# Substitutions in a minibinder against a Vibrio cyclophilin-like protein

The target is a cyclophilin-like domain-containing protein from Vibrio, possibly just one domain of it.

Target sequence: MKIQFVFDDSTVTATLNDSPSARDFVAILPLTLELEDYASTEKIAYLPSTLTKEGAPTGVSSTAGDISYYAPWGNLVVFYKNFGYAAGLINLGKIDGDLSRFTSSGSMKVTIEVVE

Starting minibinder, 93 residues: MSEEKIDNMAKALAHYFKDELIEFFRNPGNEKVLKKLARETAELIKAAYERFGIPPEKLLRLFMKHVAKLLPDLATPKSSGKLYDEIVKFLNQ

Here is the predicted structure of the unmutated complex.
Amino acid sequence: MKIQFVFDDSTVTATLNDSPSARDFVAILPLTLELEDYASTEKIAYLPSTLTKEGAPTGVSSTAGDISYYAPWGNLVVFYKNFGYAAGLINLGKIDGDLSRFTSSGSMKVTIEVVE
Amino acid sequence: MSEEKIDNMAKALAHYFKDELIEFFRNPGNEKVLKKLARETAELIKAAYERFGIPPEKLLRLFMKHVAKLLPDLATPKSSGKLYDEIVKFLNQ
Repeated sequence: MKIQFVFDDSTVTATLNDSPSARDFVAILPLTLELEDYASTEKIAYLPSTLTKEGAPTGVSSTAGDISYYAPWGNLVVFYKNFGYAAGLINLGKIDGDLSRFTSSGSMKVTIEVVE
Repeated sequence: MSEEKIDNMAKALAHYFKDELIEFFRNPGNEKVLKKLARETAELIKAAYERFGIPPEKLLRLFMKHVAKLLPDLATPKSSGKLYDEIVKFLNQ
């Protein structure tokens, strides 16, 4: 399943896996969200609903480009640097290619939608 | 942080602990289950305070609201109060 992050000046595509959590995420798109920087490693956004953790492992390790859901707080995560293991972290997919649009400080508005 | 975002976070936390909550409410006398659940919940509430400034008492009350909505046939006032009190004990450590 292919999605896109639409910014005011560019569009970045991503590829989602076939997990129950990823299907739940697709089902609530399109979304307009505020991406906020955390720890200079990731951008986060708060989702309006919870995603299932059906079939998900207890946690995963993440690498730059991963798109994940942090189940304890219900937020979407886009990693632009490598990150270690966290319980409650569920991988949804990965950004296609260049991550530079996600590395700037501060918050940014984005619309996330399925690619037609 | 907006009230809607805090409420959604509390809802997510209730869903995250769903299986442990069911285990507790089916046997509220199991102190091992109670203490583990309460400690882990308190740890995440403290982390939300440290990261986002959300008052622990506010997030806890919203969490308990969503637990009641999630498990209406299992969560009784007495057992919910027991869980609430145990979480408060860990929050104060």

The target's site combines strand residues, including Y38, I44 and Y46, with loops carrying T50, K53, A71, P72, W73 and G88. The binder meets it mainly through helices 1 and 2. Every structure and binding effect here is computed rather than measured.

Each mutant is compared with the template, the best design so far. Substitutions are always in the binder, and target residues are identified as such.

## N8→H and A12→M

Q: Do N8→H and A12→M weaken or strengthen the binder's grip?

A: They weaken it greatly, by prediction. In the template's helix 1, N8 grazes target L47 and P48, while A12 rests against target W73. The mutant cannot be placed reliably. Methionine may be too bulky for alanine's space, though neither substitution is isolated. Both are dropped.

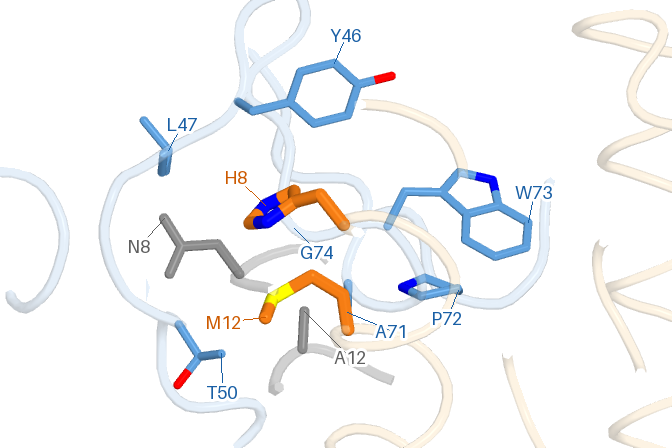
N8→H and A12→M, with old side chains gray, new ones orange, and target residues, including L47, T50 and W73, blue. In every panel, a dashed line is a polar contact in that particular model; the text counts only contacts that most of the models share.

## Y49→H

Q: Is this binder improved by Y49→H?

A: It appears not; predicted binding hardly changes. Neither tyrosine nor histidine keeps contact with the target from this helix 2 position, which probably explains the indifference. Y49 stays.

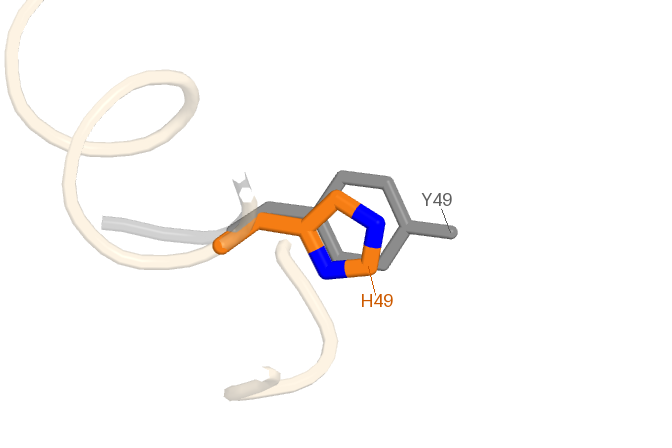
Y49→H, with no target residue near enough to draw.

## A12→S

Q: Tighter or looser binding after A12→S?

A: Neither, really, in the prediction. Serine, nearly as small as alanine, still lies against target W73. Elsewhere, binder R51 gains a hydrogen bond to target Y38, while binder F52 loses touch with target Y46. The template keeps alanine.

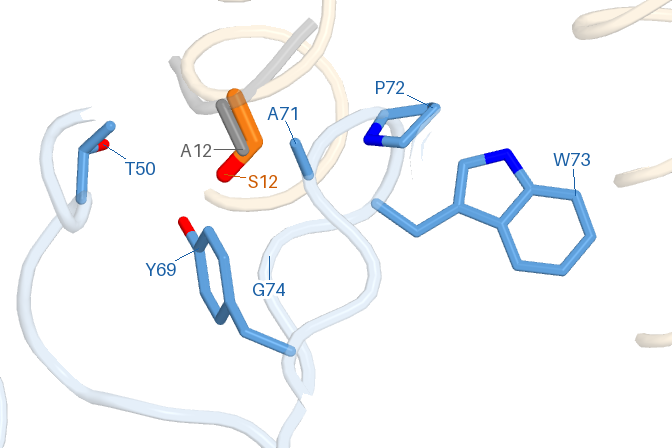
A12→S beside target T50, P72 and W73.

## A47→M

Q: Does A47→M weaken or strengthen the grip on the target?

A: Neither; the predicted grip is essentially unchanged. Both residues touch target W73 from helix 2, suggesting room for a longer side chain but no reward for it. A47 remains.

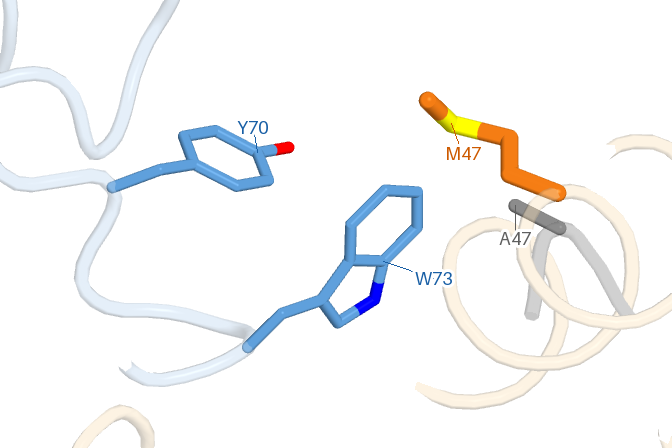
A47→M near target Y70 and W73.

## L13→I

Q: Does L13→I improve this binder?

A: It appears not; predicted binding worsens. Leucine in helix 1 leans on target P72, whereas the mutant shows a backbone-to-backbone hydrogen bond there without that packing. Isoleucine branches closer to the backbone and may fit the proline ring less well. L13 is retained.

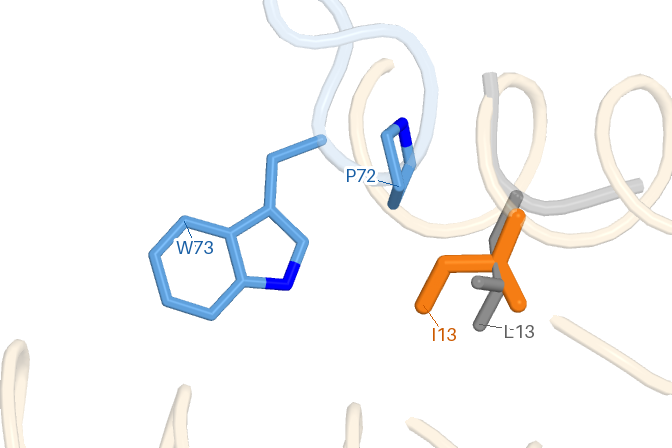
L13→I beside target P72 and W73.

## A12→L and Y16→L

Q: Tighter or looser after A12→L and Y16→L?

A: Far looser, as modelled. In the template, A12 touches target W73, while Y16, also in helix 1, nestles against target A71, P72 and G88 and has a backbone hydrogen bond with target K53. No dependable complex emerges for the mutant. Crowding at 12, loss of the aromatic ring at 16, or both could be responsible. Neither substitution is kept.

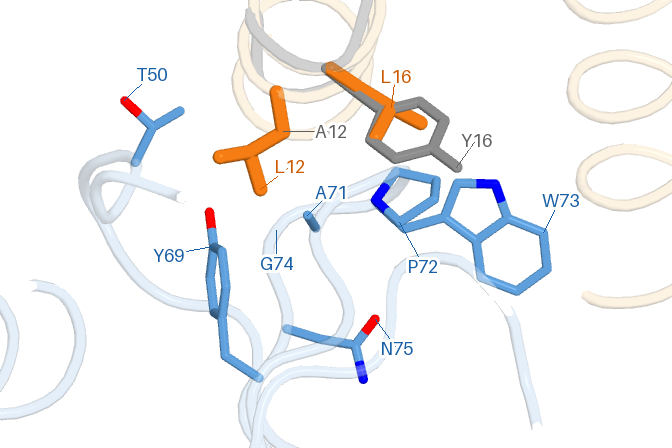
A12→L and Y16→L, overlaid on the template's pose near target A71, P72 and W73.

## M1→S and L13→I

Q: Is the grip weakened or strengthened by M1→S with L13→I?

A: Sharply weakened, the prediction says. The template sets M1, in its opening loop, against target Y46 and L13 against target P72; the mutant's placement is uncertain. Since L13→I alone costs less, losing methionine's nonpolar contact probably adds to the damage. The template stands.

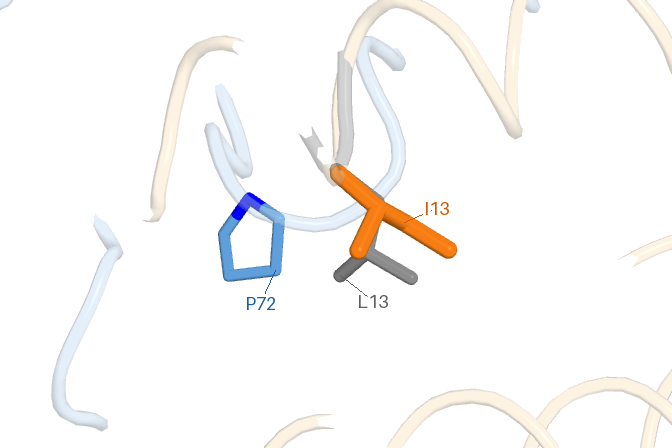
L13→I next to target P72.

## H15→V

Q: Is this binder improved by H15→V?

A: It appears so; predicted binding strengthens. Histidine and valine both meet target T50 from helix 1, so no new contact explains the gain. Compact, nonpolar valine may simply suit threonine's methyl group better. H15→V enters the template.

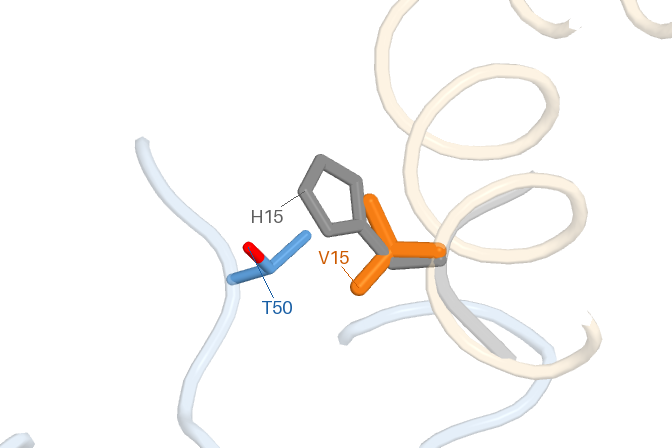
H15→V beside target T50.

## K5→N and A12→T

Q: Tighter or looser binding after K5→N and A12→T?

A: Much looser, by prediction. In this template, K5 in helix 1 forms a salt bridge with target E36 and lies along target Y46, while A12 touches target W73. The mutant finds no convincing position. Asparagine loses the charge and reach, and threonine adds a branch beside the tryptophan; either could matter. Both are discarded.

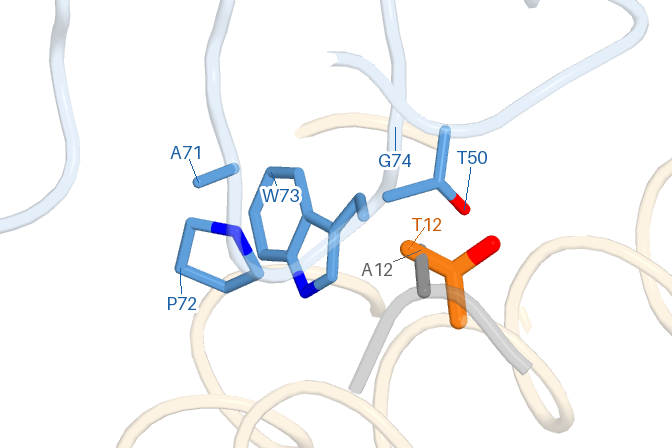
A12→T near target T50, P72 and W73.

## A12→S and Y16→F

Q: Do A12→S and Y16→F weaken or strengthen the grip?

A: They greatly weaken the predicted grip. Yet S12 still meets target W73, and F16 preserves tyrosine's contacts with target A71, P72 and G88 and the backbone hydrogen bond with target K53. The contacts do not explain the loss, and the pair is dropped.

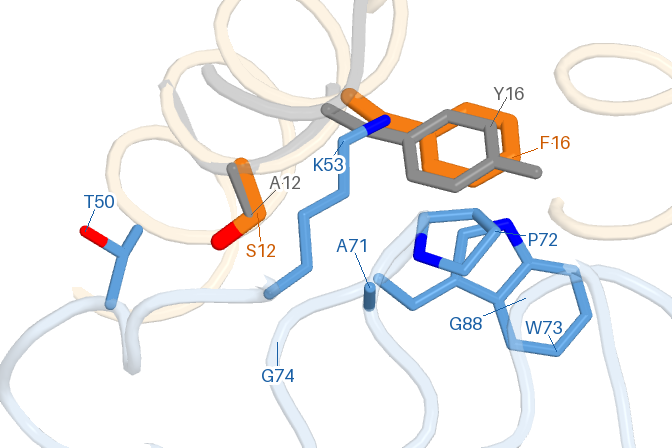
A12→S and Y16→F among target K53, P72, W73 and G88.

## Y16→F

Q: Is the binder improved by Y16→F alone?

A: It appears not; computed binding worsens. The contacts again persist, so tyrosine's hydroxyl seems to contribute something they do not reveal. The loss is smaller than with A12→S included, suggesting that serine, harmless alone earlier, carries a cost in this setting. Y16 stays.

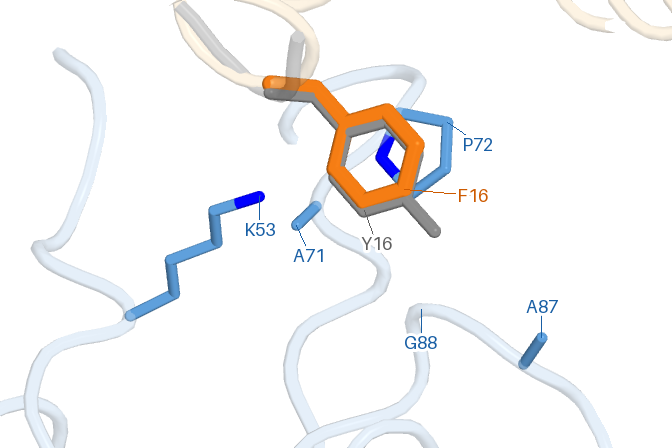
Y16→F near target K53, A71, P72 and G88.

## L13→P and R51→E

Q: Tighter or looser after L13→P and R51→E?

A: Far looser, in the prediction. In this template, L13 both touches target P72 and shares a backbone hydrogen bond with it, while R51 in helix 2 lies against target Y38 and W73. The mutant has no trustworthy bound arrangement. Proline lacks a backbone NH and may distort helix 1, and glutamate may be repelled by nearby target E42. Neither is adopted.

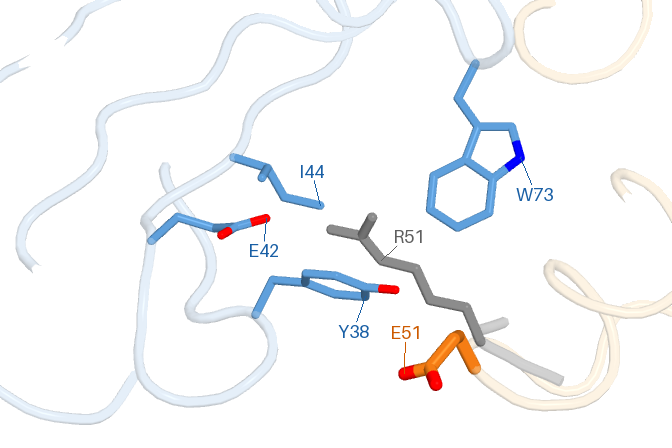
R51→E among target Y38, E42, I44 and W73.

## N8→Q and L13→M

Q: Does pairing N8→Q with L13→M weaken or strengthen the grip?

A: It strengthens the modelled grip. N8 only brushes target L47, whereas the longer glutamine skims the target loop from L47 to T50. M13 keeps the backbone hydrogen bond with target P72, though not leucine's packing. Glutamine's reach or methionine's flexibility might help, but their effects cannot be separated. Both join the template.

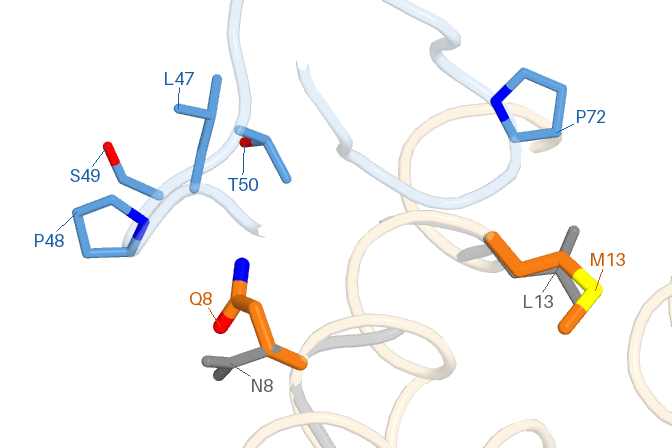
N8→Q and L13→M with target L47, P48, S49, T50 and P72.

## A12→V

Q: Is this binder improved by A12→V?

A: It appears not; predicted binding falls steeply. Valine keeps the contact with target W73 and adds target T50, but binder K5 parts from target Y46, and binder M13 loses its hydrogen bond with target P72. The extra bulk plausibly wedges helix 1 away from the surface. Alanine stays.

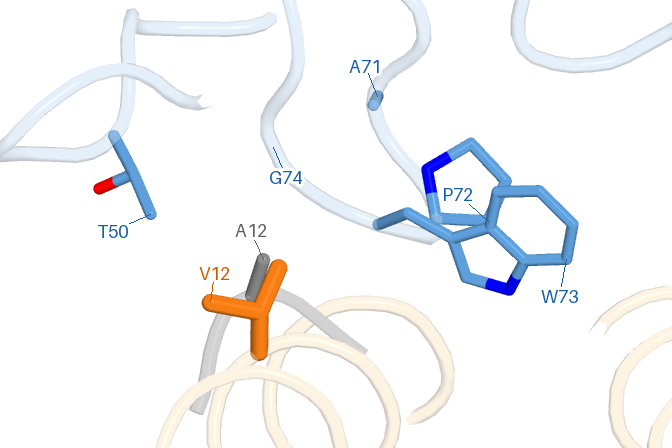
A12→V beside target T50, P72 and W73.

## K5→Q and P77→E

Q: Tighter or looser binding after K5→Q and P77→E?

A: Tighter, as computed. Glutamine takes over lysine's contact with target Y46, while binder Q8 settles onto target P48 and binder F52 gains contact with target Y46. Position 77, in helix 4, has no lasting target contact before or after. The binder may seat more snugly, though either substitution could be responsible. Both are carried forward.

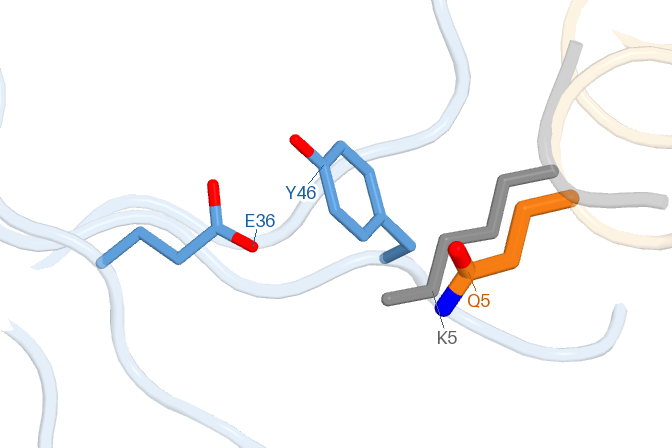
K5→Q near target E36 and Y46.

## M13→V and A47→M

Q: Do M13→V and A47→M weaken or strengthen the binder's hold?

A: They are predicted to weaken it severely. Position 13 retains its backbone hydrogen bond with target P72, and position 47 still touches target W73, so the contacts offer no explanation. Suspicion falls on valine, which branches near the backbone like isoleucine, because A47→M alone is neutral on the starting design. Neither is kept.

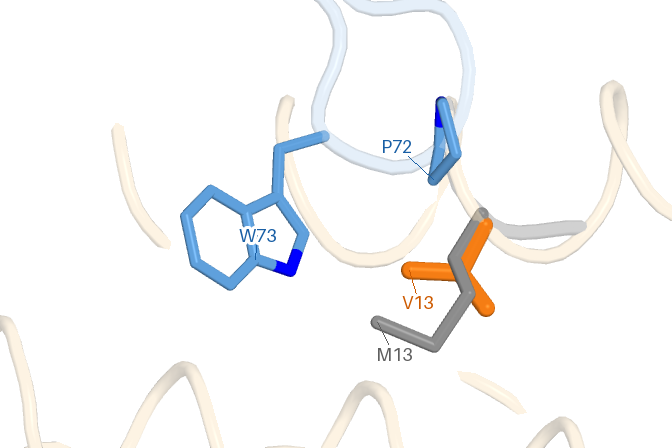
M13→V beside target P72 and W73.

## A12→S and R51→K

Q: Is the binder improved by A12→S with R51→K?

A: It appears not; expected binding worsens. Serine still meets target W73. In this template, R51 lies against target Y38, I44 and W73 and forms a salt bridge with target E42. Lysine keeps the aromatic contacts and hydrogen-bonds to target Y38, but loses target I44 and the salt bridge. Arginine's broad charged tip may span this patch better, though serine could share the blame. The template is unchanged.

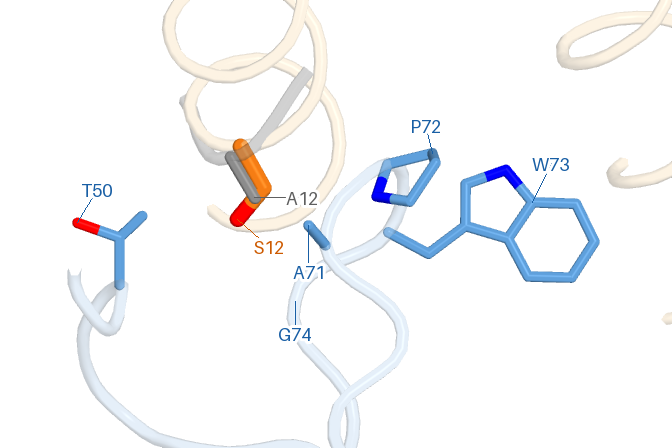
A12→S near target A71, P72 and W73.

## M9→V and A48→I

Q: Tighter or looser after M9→V and A48→I?

A: Much looser, by prediction. M9 in helix 1 and A48 in helix 2 both press against target W73, and the mutant yields no reliable complex. Shortening one side chain may leave a gap, while enlarging the other may crowd the ring. Both substitutions are dropped.

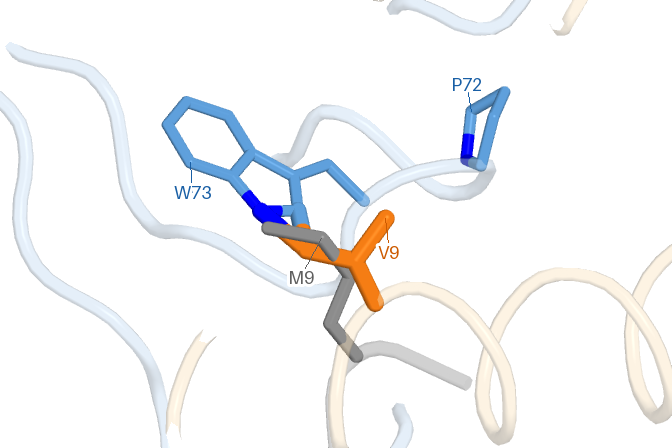
M9→V beside target P72 and W73.

## M13→L and Y16→Q

Q: Is the grip weakened or strengthened by M13→L and Y16→Q?

A: Greatly weakened, as modelled. In the template, M13 hydrogen-bonds to the backbone of target P72, and Y16 engages target K53, A71, P72 and G88. Where the mutant sits is unclear. Leucine serves at 13 in earlier templates, so losing the aromatic ring is the likelier cause. Neither substitution is retained.

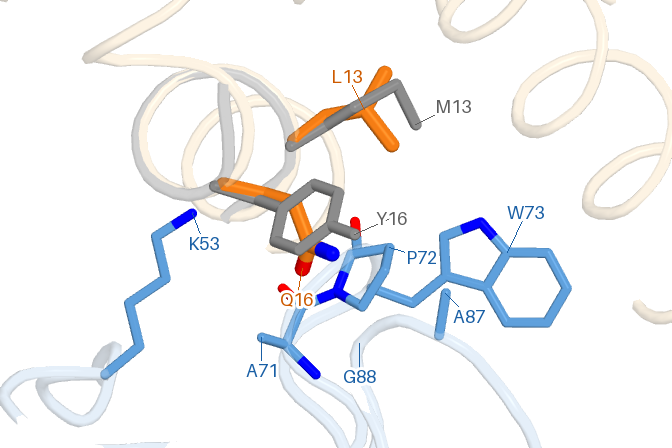
M13→L and Y16→Q, overlaid on the template's pose near target K53, A71, P72 and G88.

## The final design

The best design carries K5→Q, N8→Q, L13→M, H15→V and P77→E. It is predicted to bind far better than the start, with a confidently modelled interface.

Final sequence: MSEEQIDQMAKAMAVYFKDELIEFFRNPGNEKVLKKLARETAELIKAAYERFGIPPEKLLRLFMKHVAKLLPDLATEKSSGKLYDEIVKFLNQ

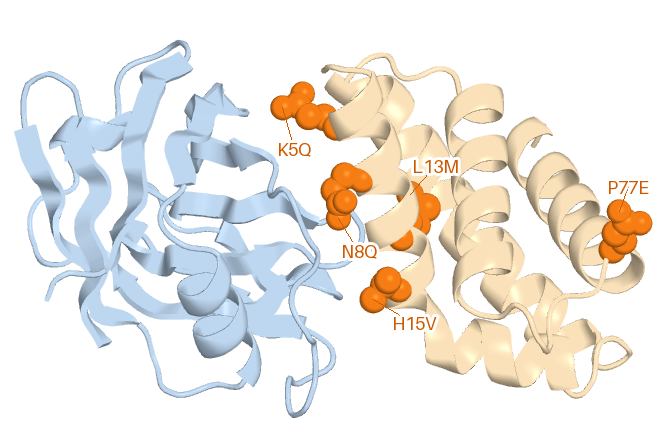
The whole final complex, with the target pale blue, the binder pale orange and side chains that differ from the start as orange spheres.

## What this target wants from a binder

The predictions favor a close, largely nonpolar fit around target P72 and W73. Binder M9, A12, A47, A48, R51 and F52 surround the tryptophan, while binder M13, Y16 and L44 meet the proline.

Binder position 12 does best as alanine: serine is tolerated alone, but every mutant with something larger fares far worse. Position 13 suits leucine or methionine, and position 16 prefers tyrosine even to phenylalanine. At 51, arginine appears favored, combining aromatic contacts with a salt bridge to target E42.

The predicted gains come mostly around this core, from valine at 15 against target T50 and from mutants with glutamine at 5 and 8 beside target Y46 and P48, although each glutamine arrives with another substitution. The predictions argue against bulk at 12, proline or branching near the backbone at 13, replacing the tyrosine at 16, and shrinking 9 while enlarging 48.